# Mutations in a minibinder against an Ideonella anti-sigma B factor antagonist

Target, the anti-sigma B factor antagonist from Ideonella: MSNVTLQGELSIGYAAQQREQLLSAWPSTDADCTLDLSAIEACDSSGVQLLIAAQKSATQRGGHCVITAASDAVRQALSNYGLMSLLDSMDQESAS

Starting design, a 72-residue minibinder: NSFSKEDKEFVKRLIEKYFGGDPSYSLILNEAKKAKSLKDAIKILEKLANSAFDEETRRGIEKVIEEVKKRA

This is the structural model for those sequences.
């Protein structure tokens, strides 16, 4: 399992850089990834697209991309686009 | 102002056609709703396609753009 922390901005000027960091830290041999987004200071539609792409990549590998923590900026962006369900996996540690 | 109720429904139906059941649907639809005209919707959709990180999403948005251009 790959454990990735992103920081700074998930916005149009930074999303490609953040994508590259995610891909470097998450080798294709791992089906599962955890994402800590608690340090993200800003998120826009480009950032949300990255999160969607990460979820799709995990599904293609037969695994899950679990967002373990989300900043207010990330939560607000997901709420604005009706995608708060991407955070549902944050509850996995309380279930067996 | 030139973005009639019929034009909005047309764009919504196109997005639903290509992204129904896709996690990108809500994002694309909510961004496209910000449009003030069919031409404005094209600009918004082009920005979304340029920021897409997977080819399936990019191609789907490009198909929507193509169909909107035919109507506009």
């Amino acid at each position: 399992m790959s454990n990735v922390t992103l920081q700074g901005e998930l916005s149009i000027g930074y999303a490609a850089q953040q994508r590259e960091q995610l891909l470097s830290a998450w080798p294709s041999t791992d089906a599962d990834c955890t994402l800590d987004l608690s340090a993200i200071e800003a998120c826009d539609s480009s950032g949300v697209q990255l999160l969607i792409a990460a979820q799709k990549s995990a599904t293609q590998r037969g695994g899950h991309c679990v967002i373990t923590a989300a900043s207010d900026a990330v939560r607000q962006a997901l709420s604005n686009y009706g995608l708060m369900s991407l955070l549902d996996s944050m509850d996995q540690e309380s279930a067996s | 102002n030139s973005f009639s109720k019929e034009d909005k429904e047309f764009v919504k139906r196109l997005i639903e056609k290509y992204f129904g059941g896709d996690p990108s649907y809500s994002l694309i639809l909510n961004e496209a709703k910000k449009a003030k005209s069919l031409k404005d919707a094209i600009k918004i959709l082009e920005k979304l396609a340029n920021s897409a990180f997977d080819e399936e999403t990019r191609r789907g948005i490009e198909k929507v753009i193509e169909e909107v251009k035919k109507r506009a």

The site is largely helical. Helix 2 of the binder lies against target S45, V48, Q49 and Y81, and the preceding loop meets target I52 and K56. A second binder loop, between helices 3 and 4, reaches target A15, A16, R19 and L50.

Every structure and binding effect described here is computed, not measured. Each mutant is built on and compared with the working design, the best sequence up to that point.

## D22->N

Binder D22, in the loop before helix 2, forms a salt bridge with target K56. The predicted effect of D22->N is to reduce binding relative to the working design. The mutant cannot be placed reliably on the target. Asparagine keeps the size of aspartate but lacks its charge, which suggests that the charge matters.

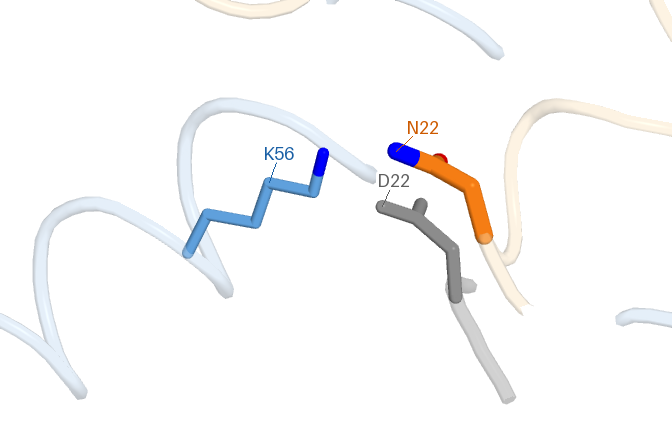
D22->N beside target K56, with the old side chain in gray, the new one in orange and target residues in blue. Each close-up shows one of several predicted models, with close polar atoms joined by dashes; the text follows the consensus of the predictions, so the two can differ.

## D22->N/S24->N

This mutant alters binder D22, the partner of target K56, together with binder S24, which grazes target I52 and K56 from helix 2. The calculations predict that the pair weakens binding. No dependable model of the complex emerges. Since D22->N is unfavorable alone, the part played by S24->N is unknown.

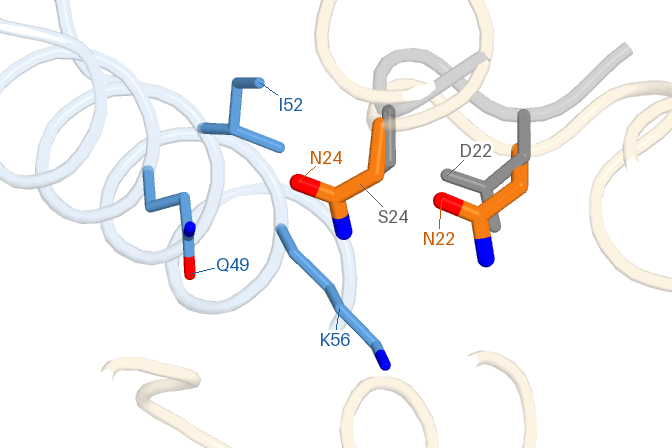
D22->N/S24->N with target Q49, I52 and K56.

## S26->Q

Binder S26, in helix 2, has only marginal contact with target Y81, G82 and L83. When S26->Q is compared with the working design, its predicted binding is judged worse. Its position on the target is uncertain, though the longer side chain may be hard to accommodate.

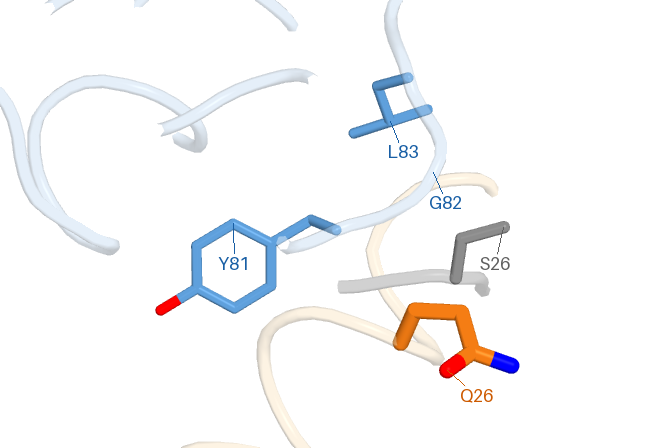
S26->Q with target Y81, G82 and L83.

## A52->G

Binder A52, in the loop after helix 3, brushes target Q49. Against the target, the A52->G form is predicted to perform worse than the working design. There is no trustworthy pose to inspect. Glycine may loosen the loop that presents binder F53 and D54.

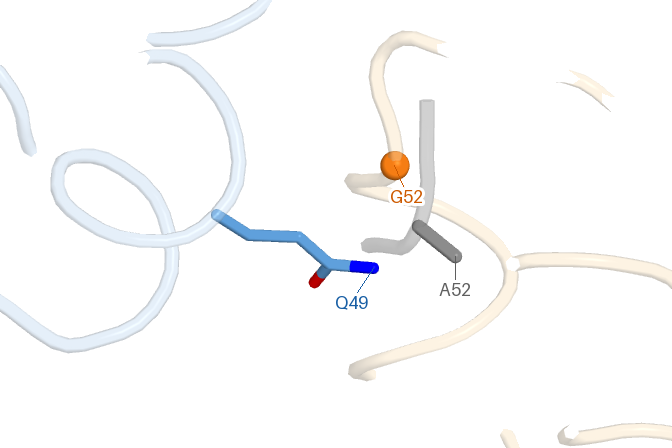
A52->G with target Q49.

## S26->E

Glutamate replaces binder S26 at the fringe of target Y81, G82 and L83. Swapping in S26->E is expected to give a weaker binder. The bound arrangement is unresolved. Neutral glutamine also loses here, so extra length or loss of the serine hydroxyl is a likelier cause than charge alone.

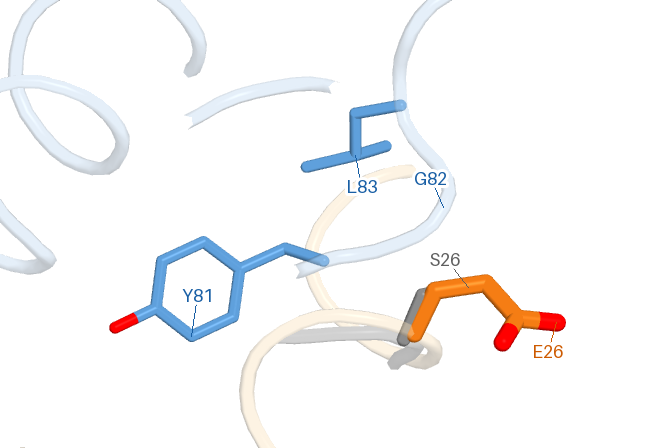
S26->E with target Y81, G82 and L83.

## D54->P

Binder D54, a loop residue, makes another salt bridge with target K56. What D54->P does to modelled binding is reduce it. The mutant has no well-defined placement. Proline removes the charge and restricts the backbone, and either change could contribute.

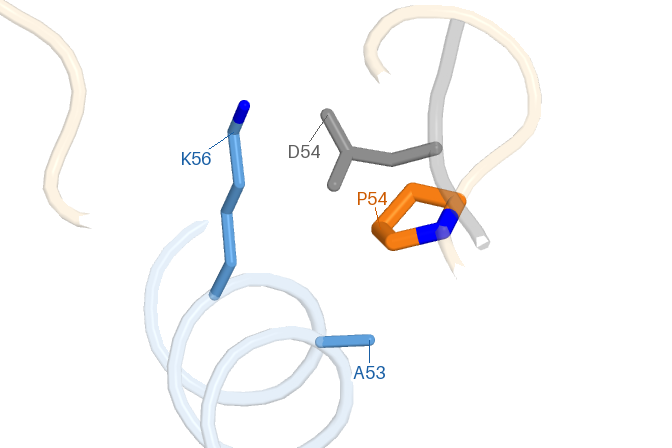
D54->P with target A53 and K56.

## E31->Y

Binder E31, in helix 2, rests against target S45 and Y81 and hydrogen-bonds to the latter. The calculations indicate that E31->Y weakens binding. The new contacts cannot be assigned with confidence. A bulky, neutral ring may be unable to reproduce the way glutamate meets the target tyrosine.

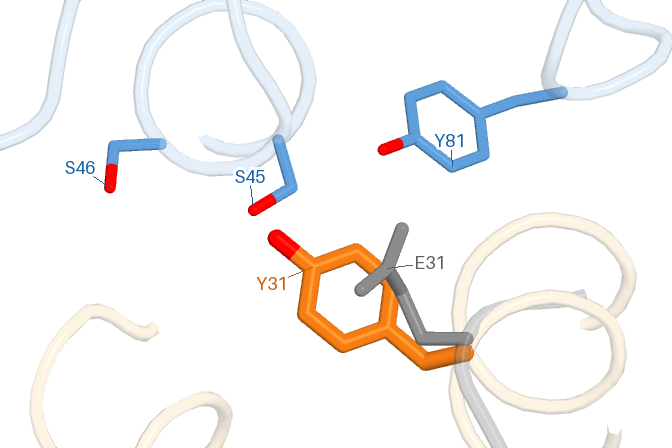
E31->Y laid onto the earlier design's pose, with target S45, S46 and Y81.

## N30->A

Binder N30, also in helix 2, lies against target Y81. Set beside the working design, N30->A is judged better in predicted binding and is carried forward. Alanine keeps the contact with the tyrosine. It favors a helix more than asparagine does and spares the cost of desolvating an amide, either of which may explain the gain.

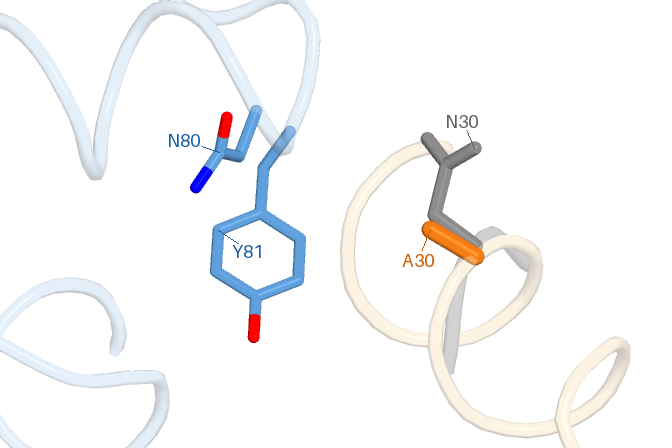
N30->A with target N80 and Y81.

## A52->L

Leucine replaces binder A52, which only just reaches target Q49. The A52->L form is predicted to perform far worse than the working design. Leucine makes no more of that contact, and the backbone hydrogen bond from binder L48 to target Q49 disappears. The added bulk probably shifts the neighboring backbone. With glycine also unfavorable, this loop seems to need a residue that is small without being too flexible.

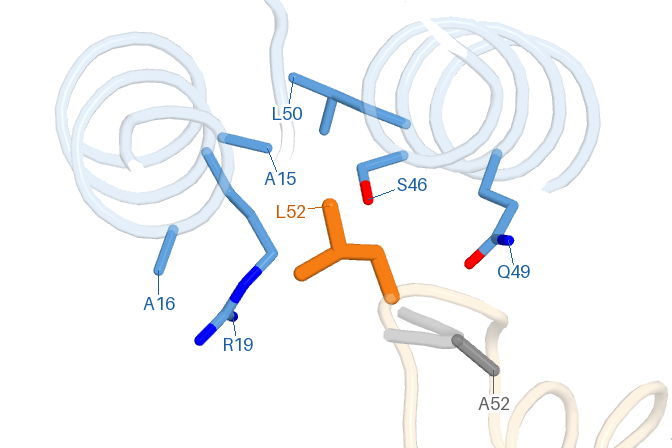
A52->L with target A15, A16, R19, S46, Q49 and L50.

## L48->Q

Binder L48, in helix 3, makes a backbone hydrogen bond with target Q49. Introducing L48->Q is expected to leave a far weaker binder. No reliable complex results, and the old contact does not explain the loss, because glutamine offers the same backbone.

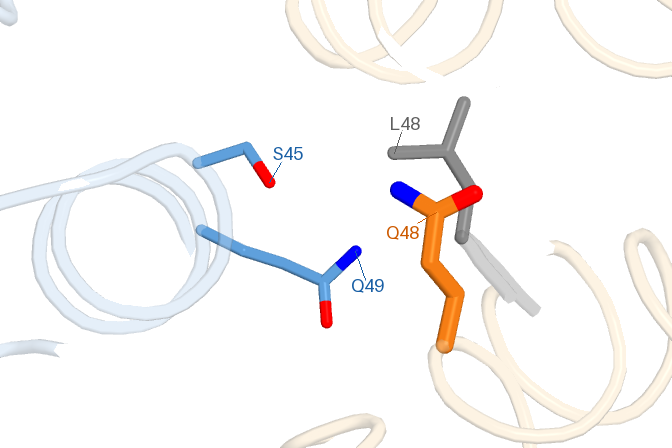
L48->Q with target S45 and Q49.

## L27->H

Binder L27, in helix 2, nestles among target S45, V48, Q49 and Y81. The predicted effect of L27->H is a large reduction in binding. The mutant settles into no convincing pose. A flat, polar imidazole is probably a poor substitute for a branched hydrocarbon in this enclosed spot.

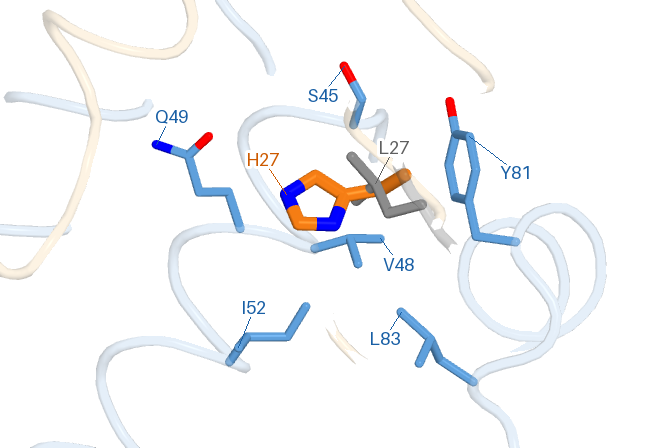
L27->H with target S45, V48, Q49, I52, Y81 and L83.

## F53->L

Binder F53 extends from its loop across target A15, A16, R19, Q49 and L50. In the calculations, F53->L is predicted to weaken binding. Leucine retains only target R19 and L50, although binder L27 gains a contact with target I52. The aromatic ring seems to cover a broader patch than leucine can span.

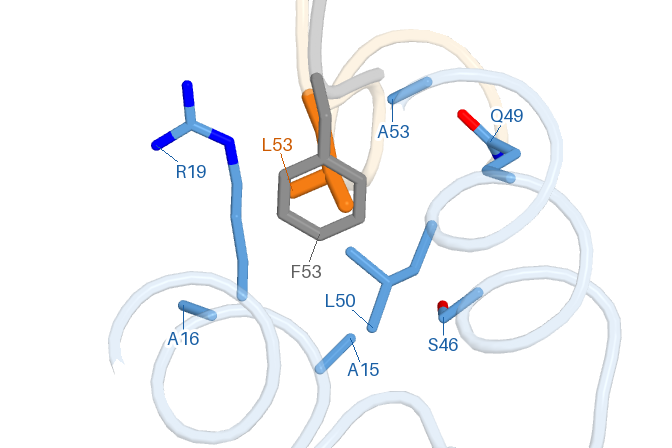
F53->L with nearby target residues, including A15, A16, R19, Q49 and L50.

## P23->L/S24->A

Binder P23, in the loop before helix 2, sits against target I52 and K56, both of which binder S24 touches lightly. Compared with the working design, P23->L/S24->A has better predicted binding, and both mutations are kept. Binder L23 contacts target I52 and Q55, binder A24 rests on target I52, and binder D54 now also leans against target K56. Fuller nonpolar coverage of the isoleucine is a plausible reason, but neither mutation can be credited alone.

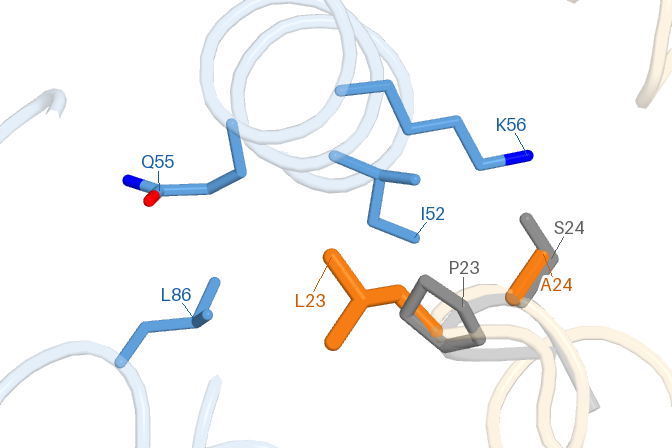
P23->L/S24->A with target I52, Q55, K56 and L86.

## L27->A

Alanine replaces binder L27, whose neighbors include target S45, V48, Q49 and Y81. The L27->A form is predicted to perform far worse than the working design. Its binding geometry is uncertain. Together with the histidine result, this suggests that the position needs both bulk and nonpolar character.

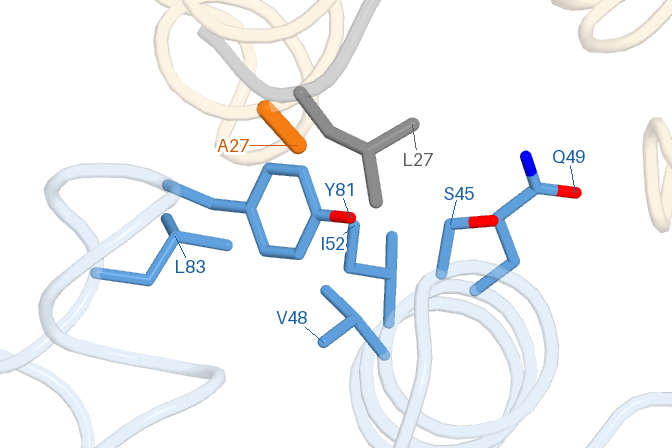
L27->A with target S45, V48, Q49, I52, Y81 and L83.

## N1->S

Binder N1, at the amino terminus, has no persistent contact with the target. Swapping in N1->S is expected to give a stronger binder, and the mutation joins the working design. Serine makes no lasting contact either, while binder L23 gains one with target L83. The contacts do not explain how a terminal change produces this result.

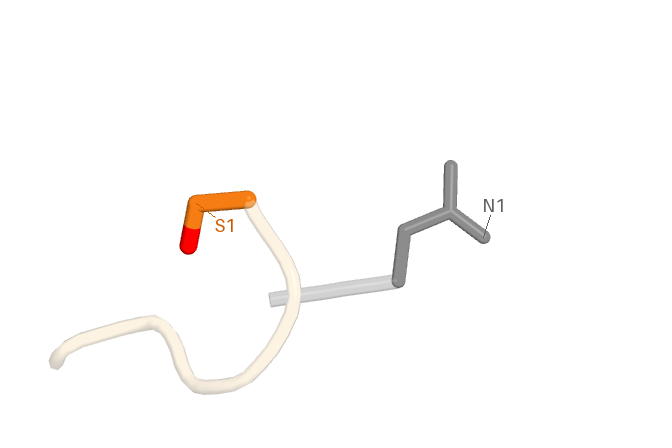
N1->S, with the old binder laid onto the new pose and no target residue close enough to draw.

## L23->W

Binder L23 now touches target I52, Q55, L83 and L86. What L23->W does to predicted binding is reduce it sharply. Tryptophan keeps target I52 and L86 but loses Q55 and L83. The rigid indole probably fits this surface less well than leucine does, despite offering more nonpolar area.

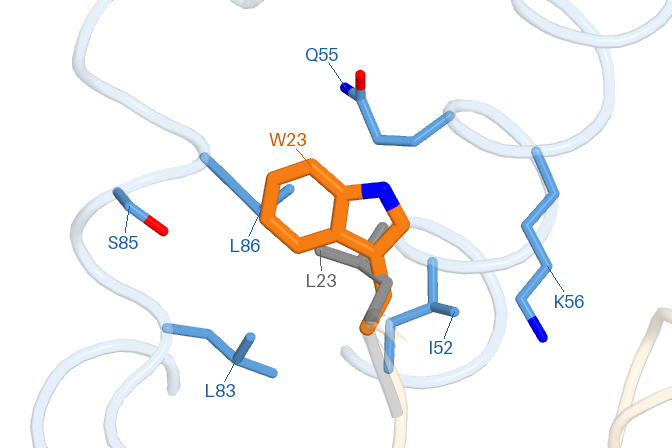
L23->W with target I52, Q55, K56, L83, S85 and L86.

## D54->L

Binder D54 lies against target A53 and K56 and pairs with the lysine's charge. The calculations predict that D54->L greatly weakens binding. Leucine touches both residues but cannot form the salt bridge. Binder S51 also loses a hydrogen bond to target Q49, and binder F53 loses contact with target A16. As with proline, the missing charge is a likely cause, and it may help hold the whole loop in place.

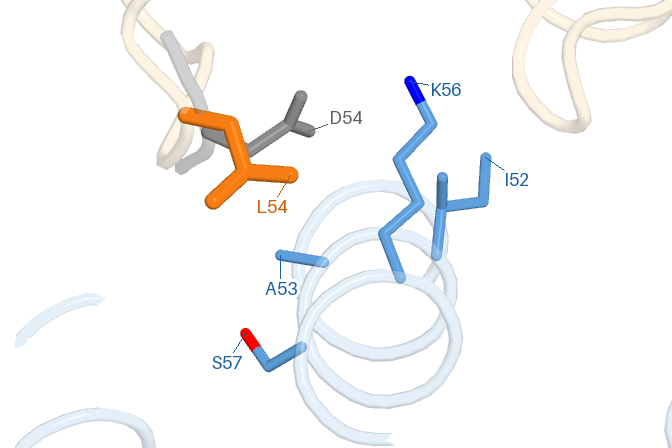
D54->L with target I52, A53, K56 and S57.

## L48->K

Lysine replaces binder L48, whose link to the target is a backbone hydrogen bond with Q49. Assessed against the working design, L48->K is judged about equivalent in predicted binding and is not adopted. It keeps the backbone bond and adds hydrogen bonds to target S45 and Q49, whose benefit may be offset by desolvation. Its long aliphatic stem might stand in for leucine in a way that glutamine cannot.

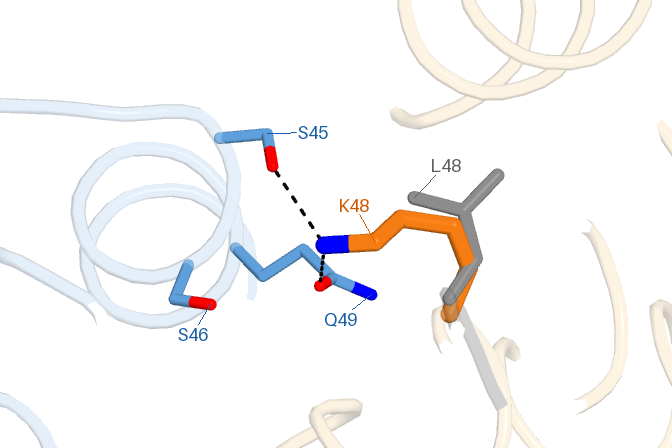
L48->K with target S45, S46 and Q49.

## A30->T

Binder A30 rests against target Y81. The A30->T form is predicted to perform on a par with the working design, so alanine stays. Threonine preserves the contact. Because it is a poorer helix former than alanine, the earlier gain may owe more to removing the asparagine amide than to stabilizing the helix.

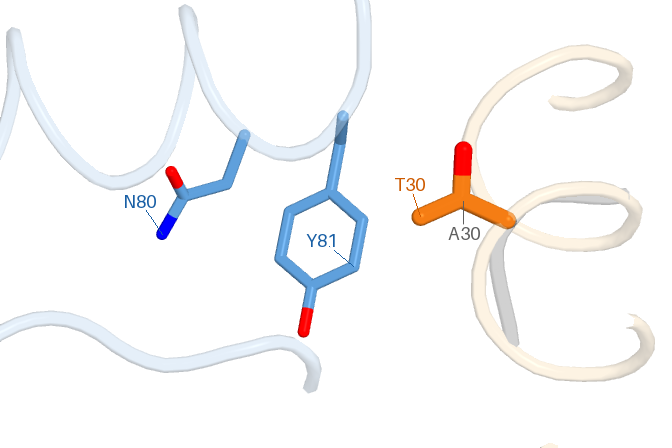
A30->T with target N80 and Y81.

## The final design and what the target favors

The best design overall carries N1->S/P23->L/S24->A/N30->A. It is predicted to bind far better than the starting design, and its interface is modelled with confidence.

Final design: SSFSKEDKEFVKRLIEKYFGGDLAYSLILAEAKKAKSLKDAIKILEKLANSAFDEETRRGIEKVIEEVKKRA

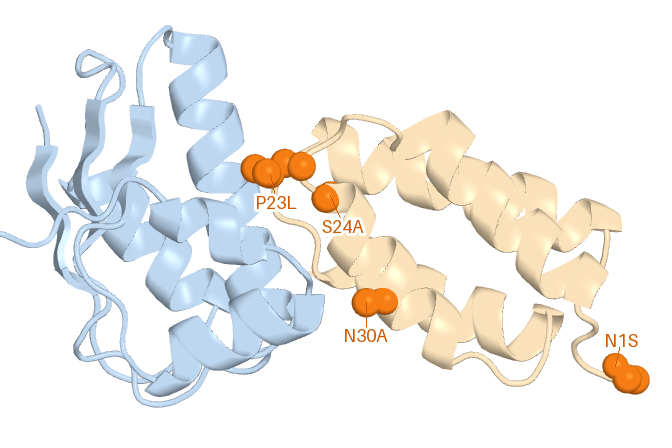
The whole final complex, with the target in pale blue, the binder in pale orange and side chains that differ from the start as orange spheres.

The predictions favor nonpolar side chains matched in shape to the surface. Leucine at binder position 27 fits among target S45, V48, Q49, I52 and Y81, and phenylalanine at binder position 53 spans target A15, A16, R19, Q49 and L50. Binder L23 and A24, favored as a pair, cover target I52, with the leucine extending to target Q55, L83 and L86. Alanine or threonine suits binder position 30, against target Y81.

They also favor negative charge around target K56. Binder D22 and D54 form salt bridges with it, as does the untested binder E56 in the final model, and binder T57 adds a hydrogen bond. Further hydrogen bonds join binder S26 to the backbone of target Y81, binder E31 to the same tyrosine, and binder L48 and S51 to target Q49. Serine is preferred at binder position 1, for no evident structural reason.

On the binder, the predictions argue against removing the charge at 22 or 54, shrinking the side chain at 27 or 53, lengthening S26, or replacing A52 with glycine or leucine. They also disfavor tryptophan at 23, histidine at 27, tyrosine at 31 and glutamine at 48, where lysine is tolerated.